# Changing a minibinder against a putative isochorismatase hydrolase

Our target is a putative isochorismatase hydrolase from bacteria: MDAVLVVDMQQGLFRGGKRHDPEGVTERINLLIDAARRAGRPVLFIQHDGLPGESVEVDTPGWDLLRTLHRLPEDPVIRKTACDAFINTTLEATLAEAGIRSLCICGCCTDFCVDTTVRSAAGRGLGVFVPEDGHTTAHKVYLAAPAIITHHNFVWSELIVPGPGVVVEPAAVLAAKIDASPLA

We start from this 70-residue minibinder: HGFNSPASKRYRRRKRAIKKGFDEAYDRTVDALEAKLGRKLTEEEELATKQVVSKPFQRMLDEAEEAYRQ

Backbone model:
Amino acid sequence: MDAVLVVDMQQGLFRGGKRHDPEGVTERINLLIDAARRAGRPVLFIQHDGLPGESVEVDTPGWDLLRTLHRLPEDPVIRKTACDAFINTTLEATLAEAGIRSLCICGCCTDFCVDTTVRSAAGRGLGVFVPEDGHTTAHKVYLAAPAIITHHNFVWSELIVPGPGVVVEPAAVLAAKIDASPLA
Amino acid sequence: HGFNSPASKRYRRRKRAIKKGFDEAYDRTVDALEAKLGRKLTEEEELATKQVVSKPFQRMLDEAEEAYRQ
Repeated sequence: MDAVLVVDMQQGLFRGGKRHDPEGVTERINLLIDAARRAGRPVLFIQHDGLPGESVEVDTPGWDLLRTLHRLPEDPVIRKTACDAFINTTLEATLAEAGIRSLCICGCCTDFCVDTTVRSAAGRGLGVFVPEDGHTTAHKVYLAAPAIITHHNFVWSELIVPGPGVVVEPAAVLAAKIDASPLA
Repeated sequence: HGFNSPASKRYRRRKRAIKKGFDEAYDRTVDALEAKLGRKLTEEEELATKQVVSKPFQRMLDEAEEAYRQ
């Protein structure tokens, strides 16, 4: 795991529609951030630029990254307007310049920006690690959030791509792997 | 209607407003129920609540789509 990528952990996504276990998910994301920091590996944040009227509308309180994240001022923040964190962003160039070939991807929401970004990274030949308990979503009318989370974890772990693919594990396990592989 | 026509833009704004109203109504309903019960709702109760709260908003979405197609 060359870097940790934190997707859309923004205040507006945690005010409307209730997310599953928002405090626990944030704590486990911070576990990964802290592990990356100790290992000398970069942490990158994705911030979604919402349209007027959306919960993450640009330049509103909802747009701001959660203050409880262990983010430092030097951590890159990459802004996006699509679910895919790569489309029309500097993410691909940033990863290439830093020699990053594998990502730990976490954040909000499981079935939208996290899913899209996981598949995009894997399709680009990057190694992808996902904390099974480091992403969240809201209930859909016909499908509870825990079921959505479990289902996506399963599908990602079996995703067929030509590159290294996707490894899904508990955040604590991934954090231990990051700690065991410090950047030299 | 064209993708960037005034009618298309108005329709998309309407849908965003409906979704925001739904999310807010769901949150208020859950908060009120939890306060009344003195406990957190179960997963089953949360899903049932979302299903009930969603009905008027689904009707609003259907009406907005019908109006846009005209």

All structures and outcomes here are computed predictions, not measurements, and real binding may differ.

1. We begin with S54R, in the binder's second helix, where the serine only grazes target V141. In complex with the target, this mutant is predicted to lose a great deal of affinity. The binder can no longer be placed reliably, so we have no new contacts to inspect. Perhaps this interface, as it stands, cannot accommodate the much longer side chain. The starting sequence remains our working design.

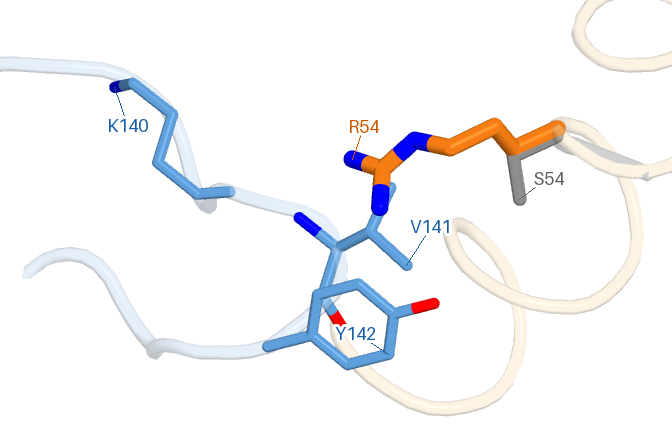
S54R laid onto the earlier design's pose, with the old side chain in gray, the new one in orange, and target K140, V141 and Y142 in blue. Dashes in these pictures mark polar contacts in a single prediction; a bond that most other predictions lack is treated as absent in the text.

2. D31E lengthens an aspartate in the first helix that forms a salt bridge with target K18. With this change, the binder is expected to bind less strongly, and we keep D31. Its position on the target becomes uncertain. Since glutamate carries the same charge, the reach or flexibility of the side chain may matter here.

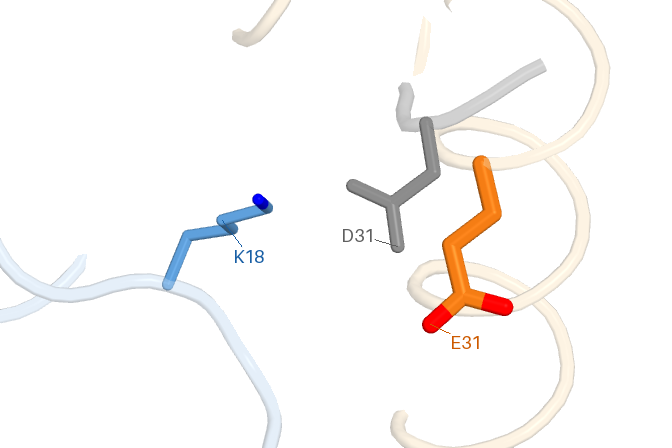
D31E beside target K18.

3. Q51I replaces a second-helix glutamine that rests against target V141 and hydrogen-bonds to its backbone. In the prediction, it renders the binder less sticky, so Q51 stays. Isoleucine still touches V141, but its hydrocarbon side chain cannot make the hydrogen bond, which is a likely cost. Binder E43 also loses contact with target A144.

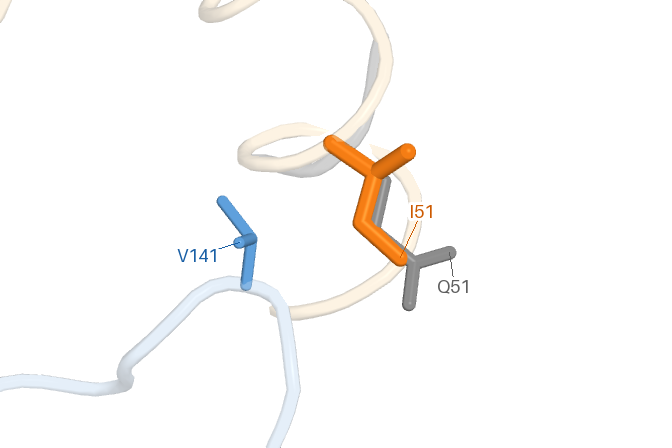
Q51I beside target V141.

4. Next door, K50W replaces a lysine that lies against target H139 and V141 and hydrogen-bonds to the H139 backbone. This mutant shows a large gain in predicted affinity and becomes the working design. The tryptophan contacts target H139, Y142, L143 and A144, and hydrogen-bonds to the backbone of K140. The binder also shifts: its F22 now meets target H139, K140 and V141, while its R16 leaves target L51, P52 and E54. The indole probably suits this target loop because it offers both a broad nonpolar face and a hydrogen-bond donor, though the shift may contribute too.

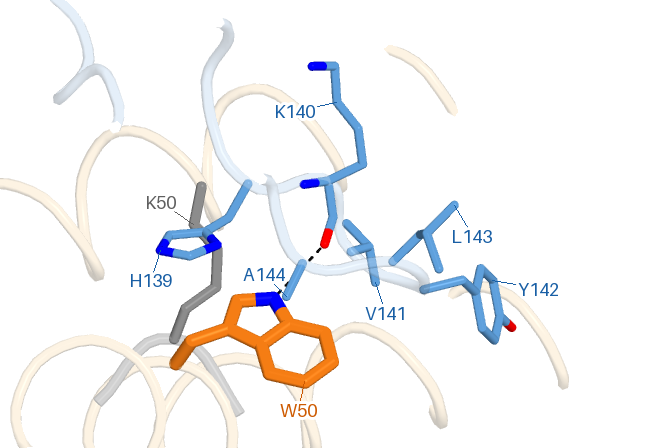
K50W, with the old binder laid onto the new pose, beside target H139, K140, V141, Y142, L143 and A144.

5. K40Y takes us to the loop between the binder's helices, where the lysine forms a salt bridge with target E23. If we make this change, the binder is predicted to bind less strongly, so we leave it out. Tyrosine finds no lasting partner on the target. The likely cost is the positive charge that complemented the glutamate.

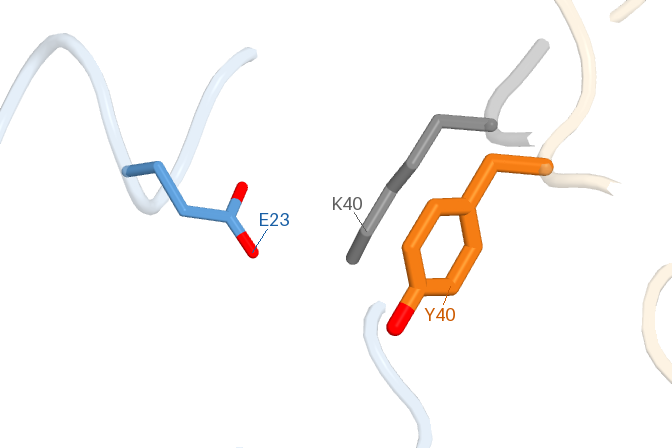
K40Y with target E23.

6. Now Q58M, in the second helix. The glutamine touches target V141 and Y142, hydrogen-bonding to the V141 backbone and, through its own backbone, to Y142. As modelled, the change leaves the binder about as sticky as before, and we keep Q58. Methionine touches both residues without those hydrogen bonds, suggesting that they add little or that nonpolar contact makes up for them.

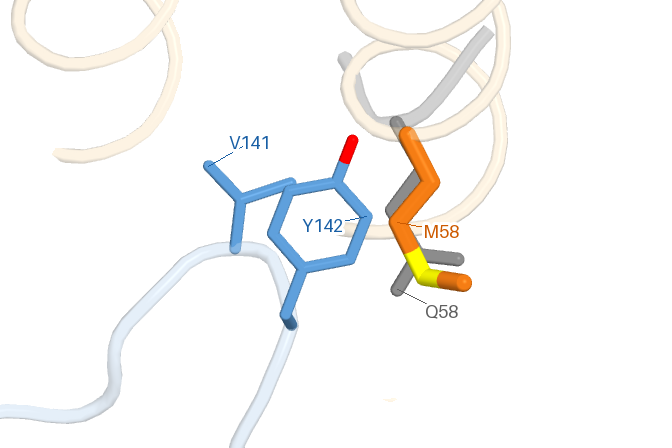
Q58M beside target V141 and Y142.

7. Q58Y puts an aromatic ring in place of that same glutamine against target V141 and Y142. The computed effect on affinity is roughly neutral, and the working design stands. Tyrosine touches both residues, and binder S54 settles against V141, but binder W50, L61 and D62 lose their contacts with target Y142. Position 58 seems to tolerate quite different side chains that can lie against this loop.

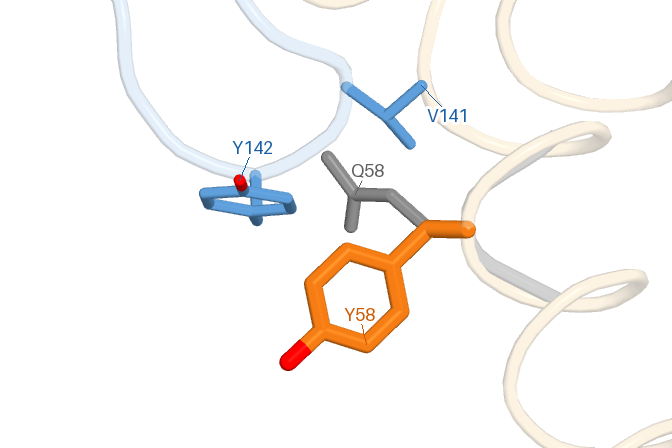
Q58Y beside target V141 and Y142.

8. F22I changes the first-helix phenylalanine that sits against target H139, K140 and V141. With isoleucine here, the binder is expected to bind far less strongly, and we retain F22. No dependable arrangement of the complex emerges. We can infer that a shorter, branched side chain is a poor substitute for the flat ring along this loop.

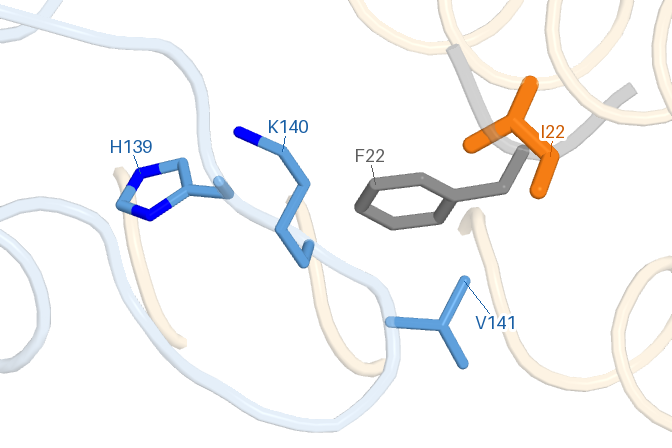
F22I with target H139, K140 and V141.

9. Now we have D31E+E43A+W50F+V52A. Binder D31 pairs with target K18. In the second helix, E43 touches target H20, W50 lies along the target's H139–A144 loop, and V52 has no persistent target contact. Together, the changes render the binder much less sticky in the prediction, and none is kept. E31, A43 and A52 make no stable target contacts. F50 touches target H139, V141, L143 and A144, but lacks the Y142 contact and the hydrogen bond to K140. Binder V30 and L47 also come away from target K18 and P146, respectively. These losses plausibly add up, but we cannot single out one change.

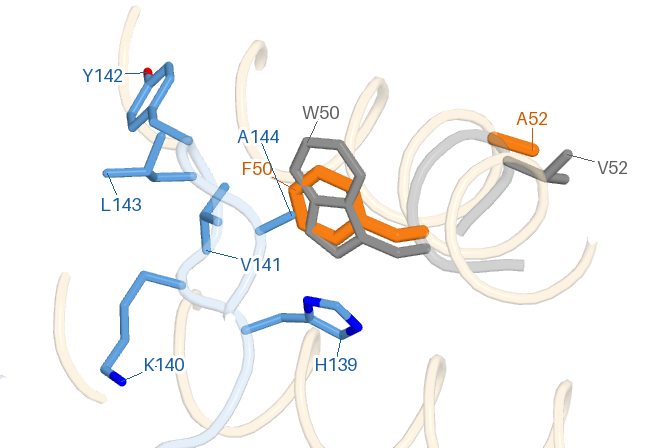
W50F and V52A with target H139, K140, V141, Y142, L143 and A144.

10. D27S shortens a first-helix aspartate that contacts target G17 and K18 and hydrogen-bonds to the K18 backbone. For the modelled complex, this is an approximately affinity-neutral change, and we stay with D27. Serine merely brushes target G16 and K18. The aspartate's contacts therefore look dispensable, at least when a small polar residue takes its place.

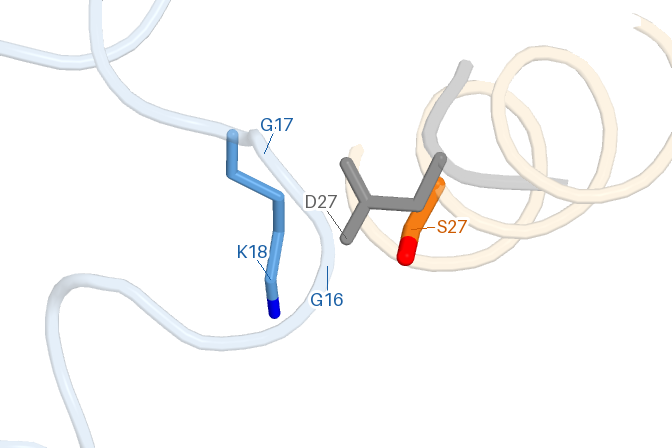
D27S beside target G16, G17 and K18.

11. We return to S54R, now in a binder carrying W50, where the serine still makes only glancing contact with target V141. With this change, the binder is predicted to bind more strongly, and the mutant becomes our working design. Arginine lies against V141 and hydrogen-bonds to its backbone, while binder Q58 gives up its own bond to that backbone and its contacts with target Y142. Remember that the same change fared far worse in the starting sequence. The two backgrounds differ only by K50W, so the shifted pose probably gives arginine a suitable approach to the loop.

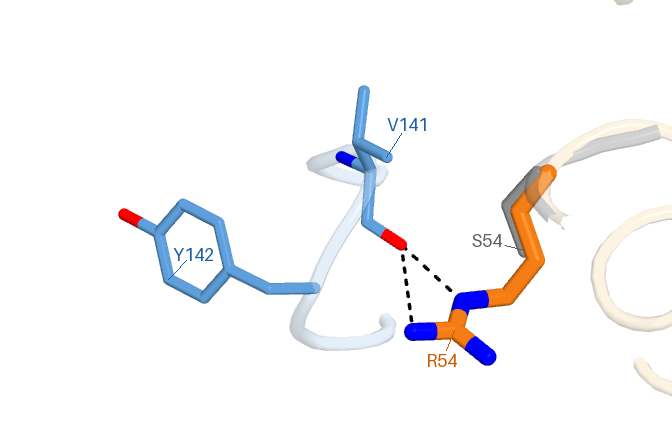
S54R beside target V141 and Y142.

12. Consider V30P+E43Q+E46P+L61F. In the first helix, V30 touches target K18. In the second, E43 touches target H20, E46 hydrogen-bonds to target H20 and H139 while resting on the latter, and L61 touches target V141. The combination makes the binder far less sticky, as computed, and we discard it. P30 and Q43 have no steady partners, P46 scarcely reaches H139, and F61 still meets V141. Binder D27 and D31 lose their hydrogen bond and salt bridge to target K18, and binder K40 loses its bridge to target E23. Proline lacks the backbone NH that a helix relies on, so distortion of both helices is plausible, although this mutant does not separate the changes.

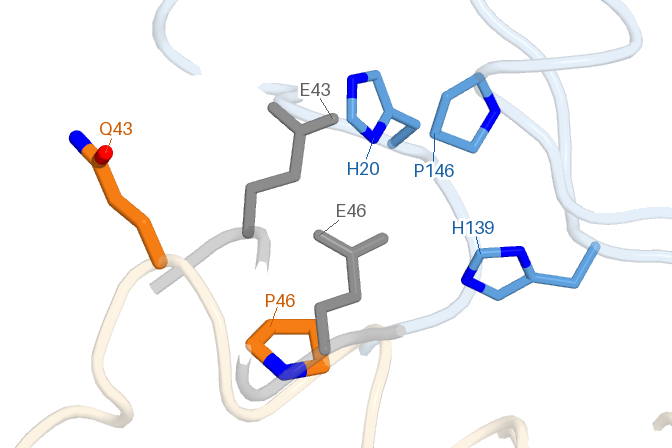
E46P and E43Q with target H20, H139 and P146.

13. N4D+S8T+K19Q+R28A changes one residue in the binder's opening loop and three in its first helix, none in sustained contact with the target. The combination is predicted to enhance affinity, and we carry all four changes forward. Q19 now hydrogen-bonds to the backbones of target H139 and V141 and rests against K140, while D4, T8 and A28 have no regular target partner. Binder F22 loses contact with target K140, and binder R54 no longer lies against V141, though its hydrogen bond remains. Glutamine's amide can both donate and accept hydrogen bonds, making it an attractive explanation, but K19Q is not tested alone.

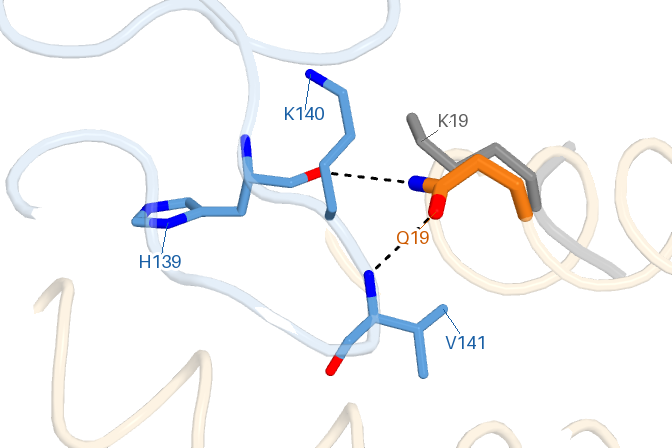
K19Q beside target H139, K140 and V141.

14. E43I replaces the second-helix glutamate that leans on target H20. Changed this way, the binder is expected to bind about as strongly, and the working design keeps E43. Isoleucine touches H20 as well, suggesting that this contact does not need a negative charge.

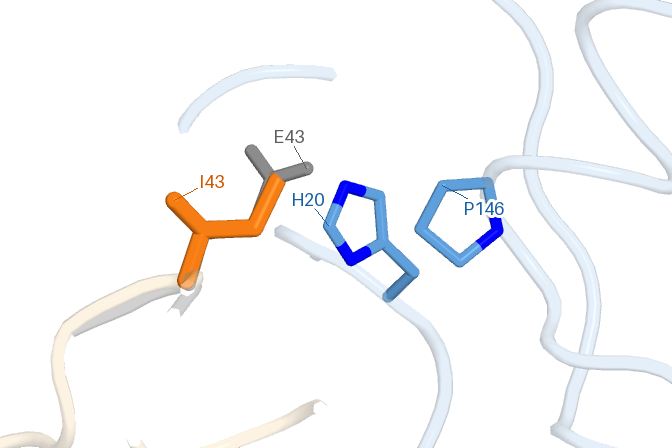
E43I with target H20 and P146.

15. D27Y replaces the first-helix aspartate, which now touches target G17 and K18 and hydrogen-bonds to both backbones. In the prediction, it renders the binder less sticky, so D27 stays. Tyrosine still touches both residues but makes neither bond, and binder E46 loses its hydrogen bond to target H20 and its contacts with H139. Since serine was tolerated here without a backbone bond, the likelier problem is that the bulky ring disturbs the neighbouring interface.

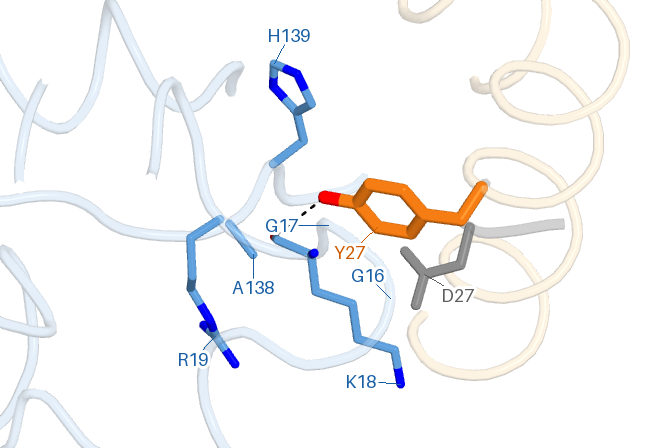
D27Y with target G16, G17, K18, R19, A138 and H139.

Our best design overall is mutant 13, which carries N4D+S8T+K19Q+R28A+K50W+S54R. It has a confidently modelled interface and is predicted to bind far better than the starting design.

Here is its sequence: HGFDSPATKRYRRRKRAIQKGFDEAYDATVDALEAKLGRKLTEEEELATWQVVRKPFQRMLDEAEEAYRQ

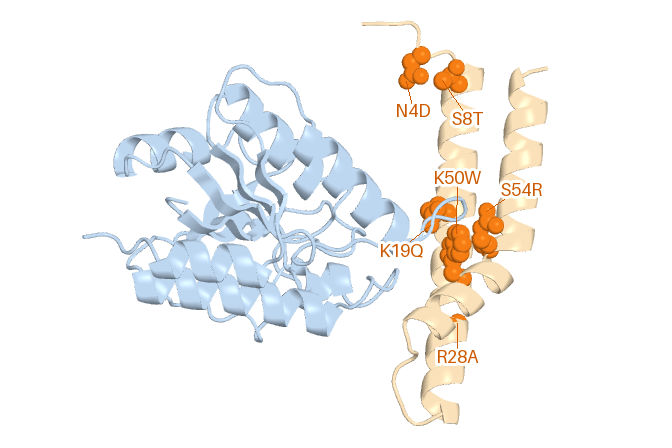
The whole final complex, with the target in pale blue, the binder in pale orange, and side chains that differ from the start as orange spheres.

So what does this target want from a binder? Above all, the predictions favor covering its H139–A144 loop with aromatic side chains, tryptophan at binder position 50 and phenylalanine at 22. They also favor polar groups that reach that loop's backbone: arginine at 54 once W50 is present, and probably glutamine at 19. In the starting pose, they prefer glutamine to isoleucine at 51.

Around that centre, the favored design pairs binder D31 with target K18, binder K40 with target E23, and binder E46 with target H20 and H139. There is more freedom at binder position 58, which accepts methionine or tyrosine, at 43, which accepts isoleucine, and at 27, which accepts serine.

The predictions argue against replacing the ring at 22 with isoleucine, putting a bulky ring at 27, lengthening the acid at 31 or giving up the charge at 40. Prolines within the helices and a smaller ring at 50 also look risky, although that evidence comes only from combined changes.